# Mutations in a minibinder against an unannotated protein from an Actinomycetes bacterium

Target sequence, possibly one domain of the protein: MEAAGGGAIVCMSSIAAQEEFAGPGSFGPMKAAMTAYASNLSQSLAPKGIRVNVVSPGPVFFEGGNWDTIKTHMEAFYDATVAKMPLKRLGQPNEVANAIAFLASPAASLITGANLVIDGGYTKRIKF

Starting binder sequence: PKVYRWDASFGDRRLRIYQYIYPEKGMTELEVRVYRKDDDKPLSVSSTAGPDGKPAFFQIIVPN

Predicted complex (target, then binder):
């Protein structure tokens, strides 16, 4: 990136880690550590034209994933989770991919050190 | 393993995210490849596959 005149780094926890029986706060310590890491890295890399941001997904549904298994074997828990989400649905993998692509793209040229929460409002708290 | 793919694009870039699910090992891996729009040779490849195979965190690197 340095030799090419800049770039972007997008940090993310595993989608699979987001899919287990995650309640509010289950990714809190990991998300806090990742956000602090990205914030520090964004400051040190900004002079080199490198932006550093975090994507924090919520529950994501895909065939063969943990939420697919939960829907099949624990339907009441699945339905309760959906009912708690303001958008009334789990995310799709392409929606996570789109957020990653946006933060990596020139459309996000002034965005660095940020944490983009893409969870359909699941966490219900203001994140700064 | 079961393999799932997601795609996203912007400008002259394409991102391809692979997820590999290994049911017998109880584990999953993520791999993100960044391409120029019309080139199948990736500009970067990022993966959560560590020595222990347990992903927790990874960086997706997109050079200009």
């Amino acid at each position: 990136m340095e030799a090419a005149g800049g770039g972007a780094i997008v940090c993310m926890s595993s989608i699979a880690a987001q899919e287990e029986f995650a309640g509010p706060g289950s990714f809190g310590p990991m998300k806090a550590a990742m956000t602090a890491y990205a914030s520090n890295l964004s400051q040190s890399l900004a002079p080199k034209g490198i932006r550093v941001n975090v994507v924090s997904p919520g529950p994501v549904f895909f065939e063969g994933g943990n939420w697919d298994t939960i829907k099949t074997h624990m339907e009441a828990f699945y339905d309760a989770t959906v009912a708690k989400m303001p958008l009334k649905r789990l995310g799709q993998p392409n929606e996570v991919a789109n957020a990653i692509a946006f933060l990596a793209s020139p459309a996000a040229s002034l965005i660095t050190g940020a944490n983009l929460v893409i969870d359909g409002g699941y966490t219900k708290r203001i994140k700064f | 393993p079961k393999v799932y793919r997601w795609d996203a694009s912007f400008g002259d870039r394409r991102l391809r995210i692979y997820q590999y699910i290994y049911p017998e090992k109880g584990m999953t891996e993520l791999e993100v490849r960044v391409y120029r729009k019309d080139d199948d040779k990736p500009l970067s490849v990022s993966s959560t596959a560590g020595p222990d195979g347990k992903p927790a965190f990874f960086q997706i690197i997109v050079p200009n």

All structures and binding outcomes here are computed predictions, with no experimental measurements behind them.

1. The predicted effect of Gln59Val on binding is neutral. In the binder's fifth strand, Gln59 rests against target Ile9 and hydrogen-bonds to target Tyr37. Valine cannot make that bond and touches target Cys11 instead, so the bond appears dispensable or offset by the new packing. The starting binder remains the best design so far.

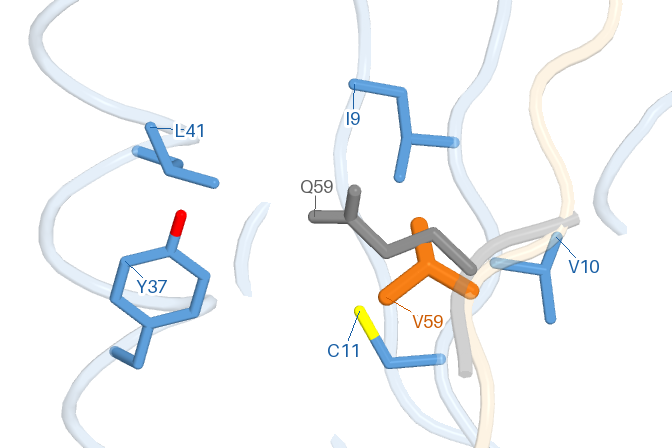
Gln59Val near target Ile9, Cys11 and Tyr37, with the old side chain in gray, the new one in orange and target residues in blue. The close-ups each come from a single predicted structure, whose polar contacts are dashed; the discussion ignores those that don't recur across predictions.

2. It seems from the prediction that Phe57His, Phe58Tyr, Ile60Glu and Val62Ala together are unfavorable to binding. Originally, binder Phe57 lies against target Cys11, Met34 and Tyr37, while binder residues 58, 60 and 62 form backbone hydrogen bonds with target Met12, Val10 and Ala8, pairing the two strands. The candidate cannot be placed reliably on the target. Making this hydrophobic stretch more polar is a plausible cause, although no single mutation can be blamed, and all are dropped.

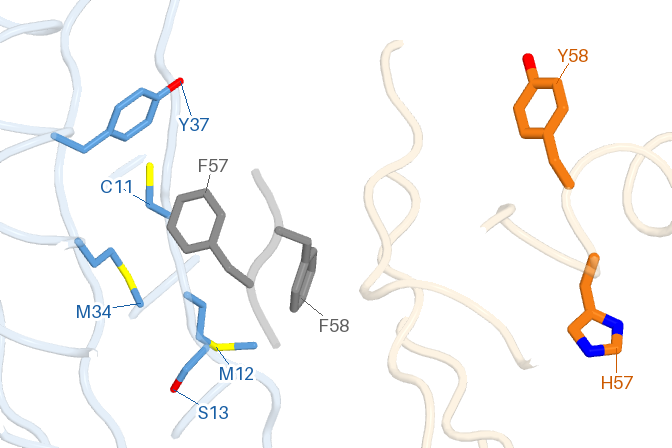
Phe57His and Phe58Tyr, laid onto the earlier design's pose, near target Cys11, Met12, Met34 and Tyr37.

3. In comparison to the best design so far, the binder carrying Phe58Leu shows a predicted gain in affinity. Like phenylalanine, leucine packs against target Met12 and bonds to it through the backbone. The smaller, more flexible side chain may fit more comfortably beside the paired strands, but the unchanged partners do not explain the gain. Leu58 is carried forward.

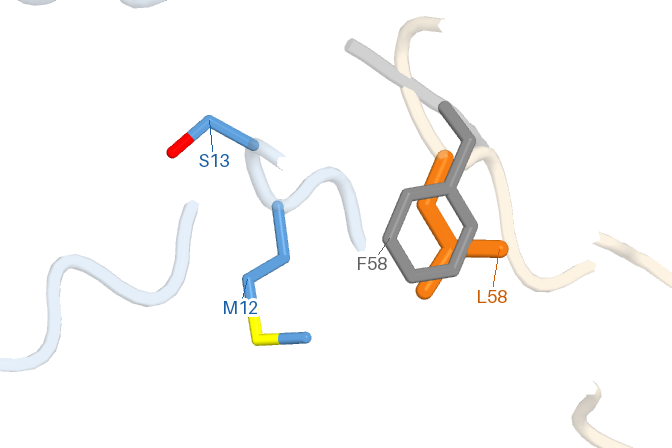
Phe58Leu beside target Met12 and Ser13.

4. Once Ala8Asp is introduced, the design is predicted to become a weaker binder. Binder Ala8, in the first strand, grazes Ala97, Asn98 and Ala101 on a target helix. With aspartate, the model finds no dependable binding arrangement. A larger, charged group probably has neither room nor a compensating charge against this surface, and the mutation is discarded.

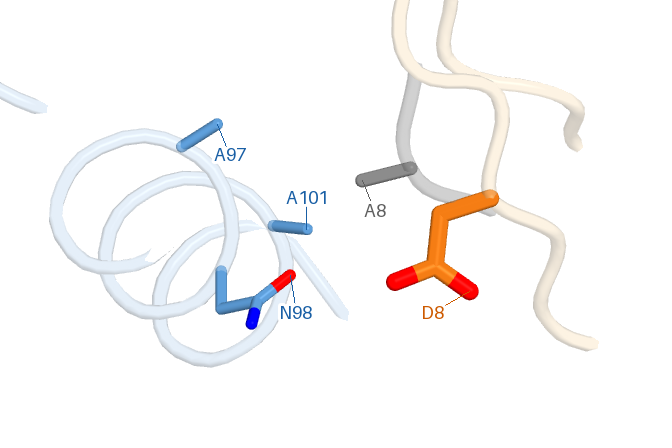
Ala8Asp facing target Ala97, Asn98 and Ala101.

5. Computed for Ile60Arg: much weaker binding to the target. Binder Ile60 bonds to the backbone of target Val10 and sets its side chain against target Val10 and Ile100. The arginine candidate's position on the target is uncertain. Burying a long, charged side chain among these aliphatic residues would probably be costly, and isoleucine stays.

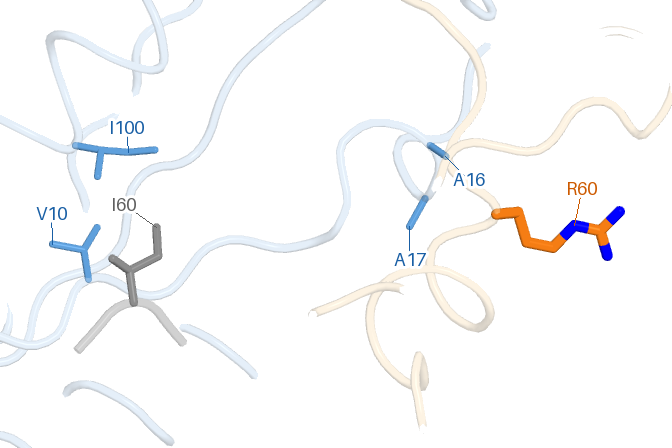
Ile60Arg, laid onto the earlier design's pose, among target Val10, Ala16, Ala17 and Ile100.

6. Were the binder to take on Tyr4Gln, Gln19Phe, Phe57Tyr and Pro63Ile, the expected result would be a loss of binding. Beforehand, binder Tyr4 and Gln19 meet the target loop at Glu63 and Phe62, respectively. Binder Phe57 sits against target Cys11, Met34 and Tyr37, and binder Pro63 just reaches target Gly6. No trustworthy complex emerges for the candidate, so the loss cannot be traced to any of these sites. The set is rejected.

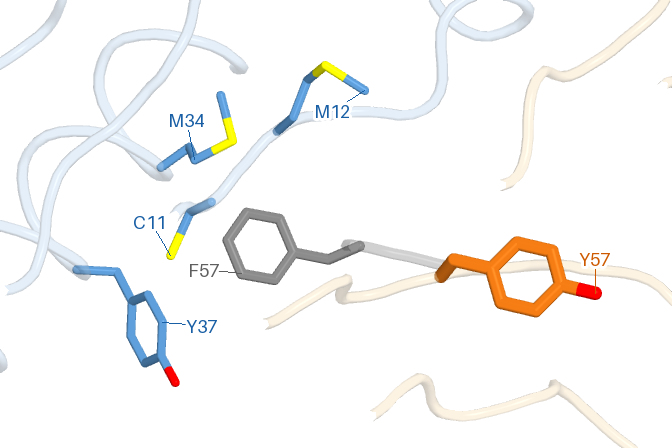
Phe57Tyr, laid onto the earlier design's pose, near target Cys11, Met12, Met34 and Tyr37.

7. The computed effect of Ala8Gly on binding is favorable. Binder residue 8 still only skims the target helix, now at Asn94, Ala97 and Asn98. Nearby, the backbone of binder Ser9 gains a hydrogen bond to target Asn98, binder Leu15 reaches target Ala97, and binder Arg13 replaces Phe10 against target Ser105. Removing the methyl group may let the strand settle closer to the helix, which would also fit the loss with aspartate. Gly8 is retained.

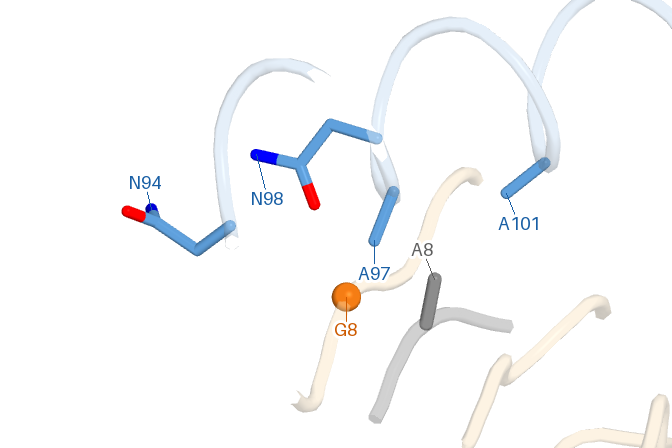
Ala8Gly beside target Asn94, Ala97, Asn98 and Ala101.

8. It seems that Ile60Val, when placed in the best design so far, is inconsequential for predicted binding. Valine preserves both the backbone bond to target Val10 and the packing against target Ile100. It is a carbon shorter but still branched and nonpolar, which apparently suffices here. With nothing gained, the binder keeps Ile60.

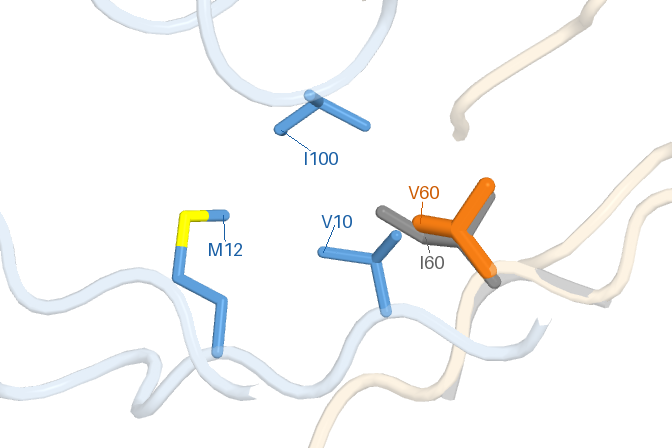
Ile60Val near target Val10, Met12 and Ile100.

9. In comparison to the best design so far, the binder carrying Leu15Val shows a large predicted gain in affinity. Both side chains reach from the binder's second strand to target Ala97, Ile100 and Ala101. The new contacts arise elsewhere: binder Leu30 meets target Ser14, and binder Pro55 meets target Phe27 and Met30. Valine is compact and well suited to strands, so it may allow the whole sheet to seat better. Val15 is carried forward.

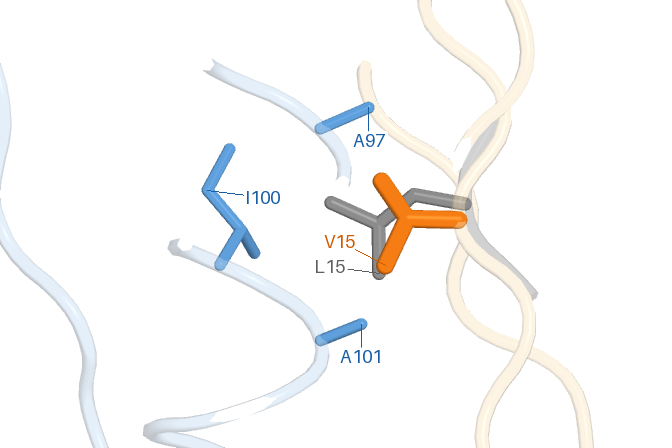
Leu15Val against target Ala97, Ile100 and Ala101.

10. Once Ala56Gly, Gln59Ile, Ile60Val and Val62Ile are introduced, the design is predicted to become a far weaker binder. Backbone bonds to target Ser14, Val10 and Ala8 survive, and binder Ile62 even adds packing on target Ala8. However, binder residue 59 loses its bond to target Tyr37 and its firm contact with Ile9, while binder residue 60 no longer packs against target Val10, Met12 or Ile100. Strand pairing thus seems insufficient without close side-chain fit. Ile60Val alone was neutral in an earlier design, so it cannot simply be blamed. None of the mutations is kept.

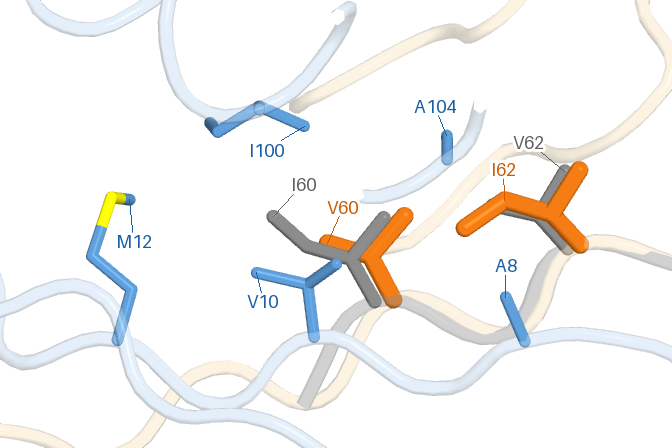
Ile60Val and Val62Ile near target Ala8, Val10, Met12, Ile100 and Ala104.

11. Computed for Gln19Ile, Ile21Lys, Leu30Ala and Ile61Arg together: tighter binding to the target. Binder residue 19 exchanges contact with target Phe62 for nonpolar packing on target Ile15 and Ala16. Binder Lys21 donates a hydrogen bond to the backbone of target Gly64, which isoleucine only brushed. Binder Ala30 draws back from target Ser14, and binder Arg61 keeps the contacts with target Met1 and Ile9, presumably through its aliphatic stem. The new packing and hydrogen bond are plausible contributors, but neither is tested separately. The whole set is adopted.

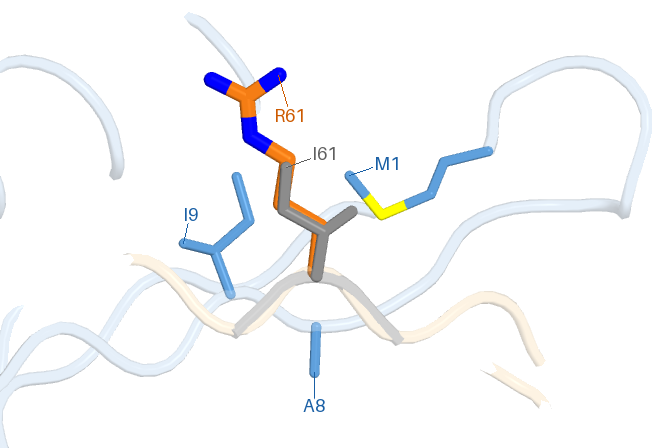
Ile61Arg beside target Met1, Ala8 and Ile9.

12. Were the binder to take on Ser9Thr, Arg13Tyr, Val15Ile and Arg61Ile, the expected result would be a loss of binding. Binder residues 9, 15 and 61 keep their partners. Binder Tyr13 still touches target Ser105 but lacks arginine's packing on target Ala101 and its hydrogen bond to the backbone of target Ala104. Poorer fit at position 13 or renewed bulk at 15 could contribute, though the candidate does not separate them. It is set aside.

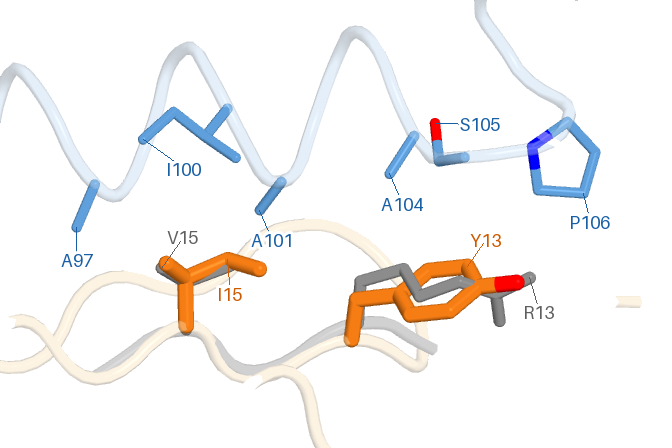
Arg13Tyr and Val15Ile near target Ala97, Ile100, Ala101, Ala104, Ser105 and Pro106.

13. The predicted effect of Tyr4Glu, Phe10Met, Val15Ile and Arg61Tyr on binding is strongly detrimental. Binder Tyr4 had covered target Phe62 and Gly64, whereas glutamate only approaches target Glu63, a like charge. Binder Met10 keeps target Ala101 and Phe102 but trades Ala107 for Ser105. Binder residues 15 and 61 retain their partners, while binder Ile17 loses target Val96 and binder Ile60 loses target Met12. Lost aromatic packing and charge repulsion may both matter, but the shares are unknown. These mutations are dropped.

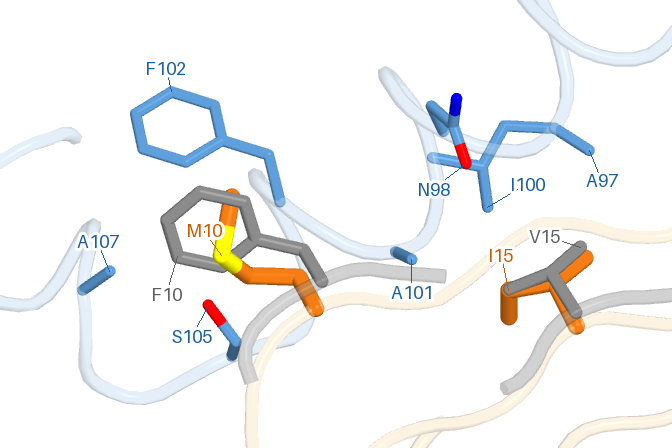
Phe10Met and Val15Ile near target Ala97, Ile100, Ala101, Phe102, Ser105 and Ala107.

14. It seems that Phe57Leu is inconsequential for predicted binding. Binder Phe57 now spans target Ser13, Met30 and Met34, and leucine retains only Met30. A smaller hydrophobic group appears adequate, suggesting that the ring's extra reach adds little. The binder keeps Phe57.

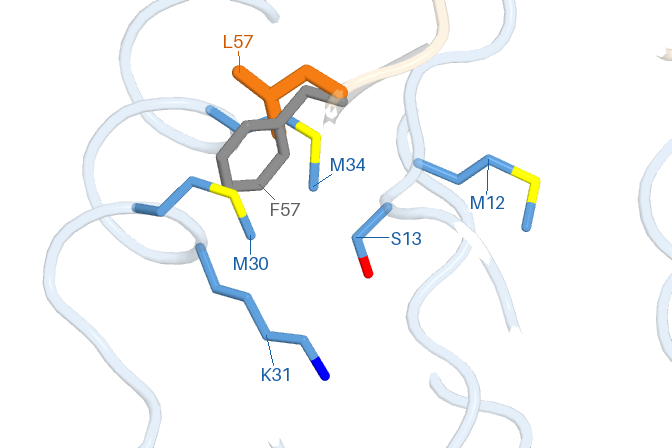
Phe57Leu near target Ser13, Met30 and Met34.

15. In comparison to the best design so far, the binder carrying Arg13Leu shows essentially no change in predicted affinity. Leucine gives up the hydrogen bond to target Ala104 and the contact with Ala101, but packs against target Ala104 and Ser105, and binder Phe10 also reaches Ser105. Packing may compensate for the bond, so its loss is unlikely to explain candidate 12 by itself. Arg13 stays.

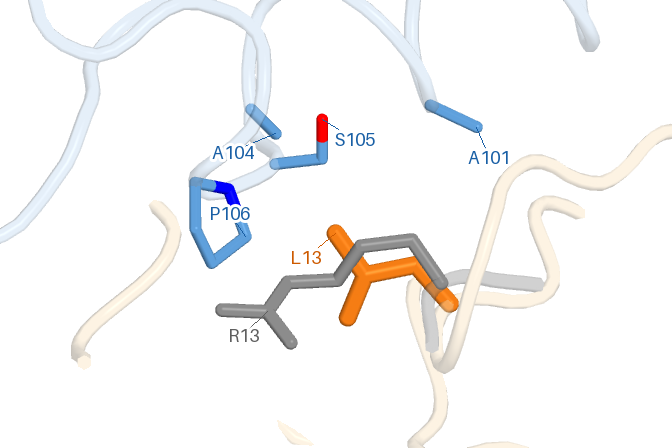
Arg13Leu near target Ala101, Ala104, Ser105 and Pro106.

16. Once Asp7Asn, Arg13Leu, Val15Ala and Ile60Phe are introduced, the design is predicted to be neither a tighter nor a weaker binder. Binder residue 7 remains marginal to target Asn94 and Ala97, and binder Leu13 behaves as it did alone. Binder Ala15 loses target Ala101, while binder Phe60 preserves the contacts with target Val10, Met12 and Ile100. Binder Ile17 and Val32 also reach target Ile100, and binder Gly53 gains a backbone bond with target Gln18. Gains and losses may cancel, and the set is not adopted.

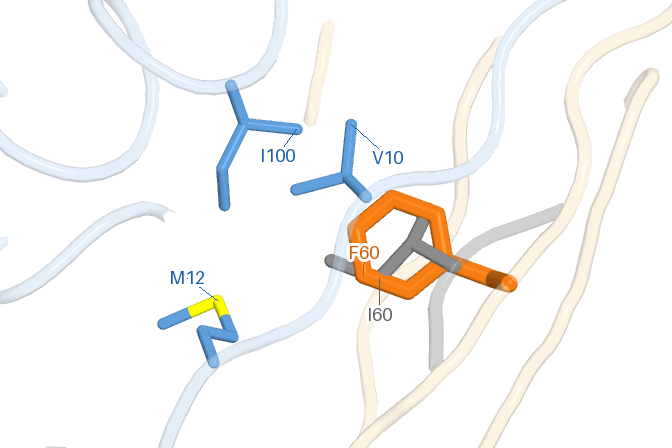
Ile60Phe among target Val10, Met12 and Ile100.

The best design overall is candidate 11, which carries Ala8Gly, Leu15Val, Gln19Ile, Ile21Lys, Leu30Ala, Phe58Leu and Ile61Arg. It is predicted to bind far better than the starting binder, with a confidently modelled interface.

Final binder sequence: PKVYRWDGSFGDRRVRIYIYKYPEKGMTEAEVRVYRKDDDKPLSVSSTAGPDGKPAFLQIRVPN

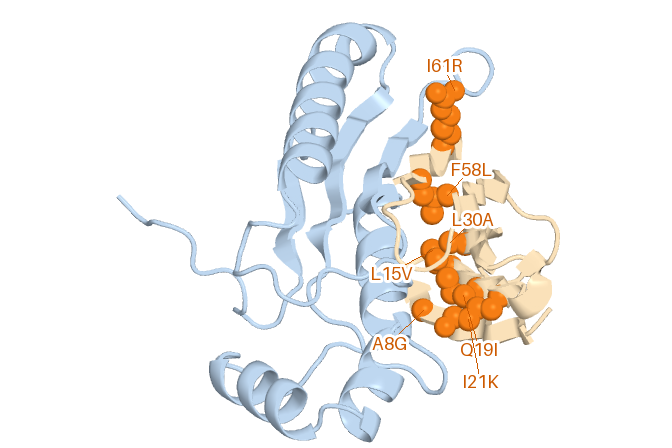
The whole final complex, with the target in pale blue, the binder in pale orange and side chains that differ from the start as orange spheres.

For this target, the predictions favor a binder that pairs backbone to backbone, through residues 56, 58, 60 and 62, with target Ser14, Met12, Val10 and Ala8. Side chains along this stretch do best when largely hydrophobic: phenylalanine or leucine at 57, leucine at 58, isoleucine at 60 and valine at 62. Valine or phenylalanine can also serve at 60 in some contexts, but charge there is best avoided.

Against the target helix around Ala97 and Ala101, the predictions favor small binder residues, with glycine at 8 and valine at 15, flanked by Phe10 and Ile17. Aspartate at 8 is disfavored, as is leucine at 15 and possibly isoleucine, which appears only in combinations. Binder position 13 accepts arginine or leucine, and 59 glutamine or valine. On less direct evidence, the models favor binder Tyr4, Trp6 and Lys21 against the target loop from Phe62 to Gly64, with binder Ile19 on target Ile15 and Ala16. Throughout, close, mostly nonpolar fit appears to count for more than side-chain bulk.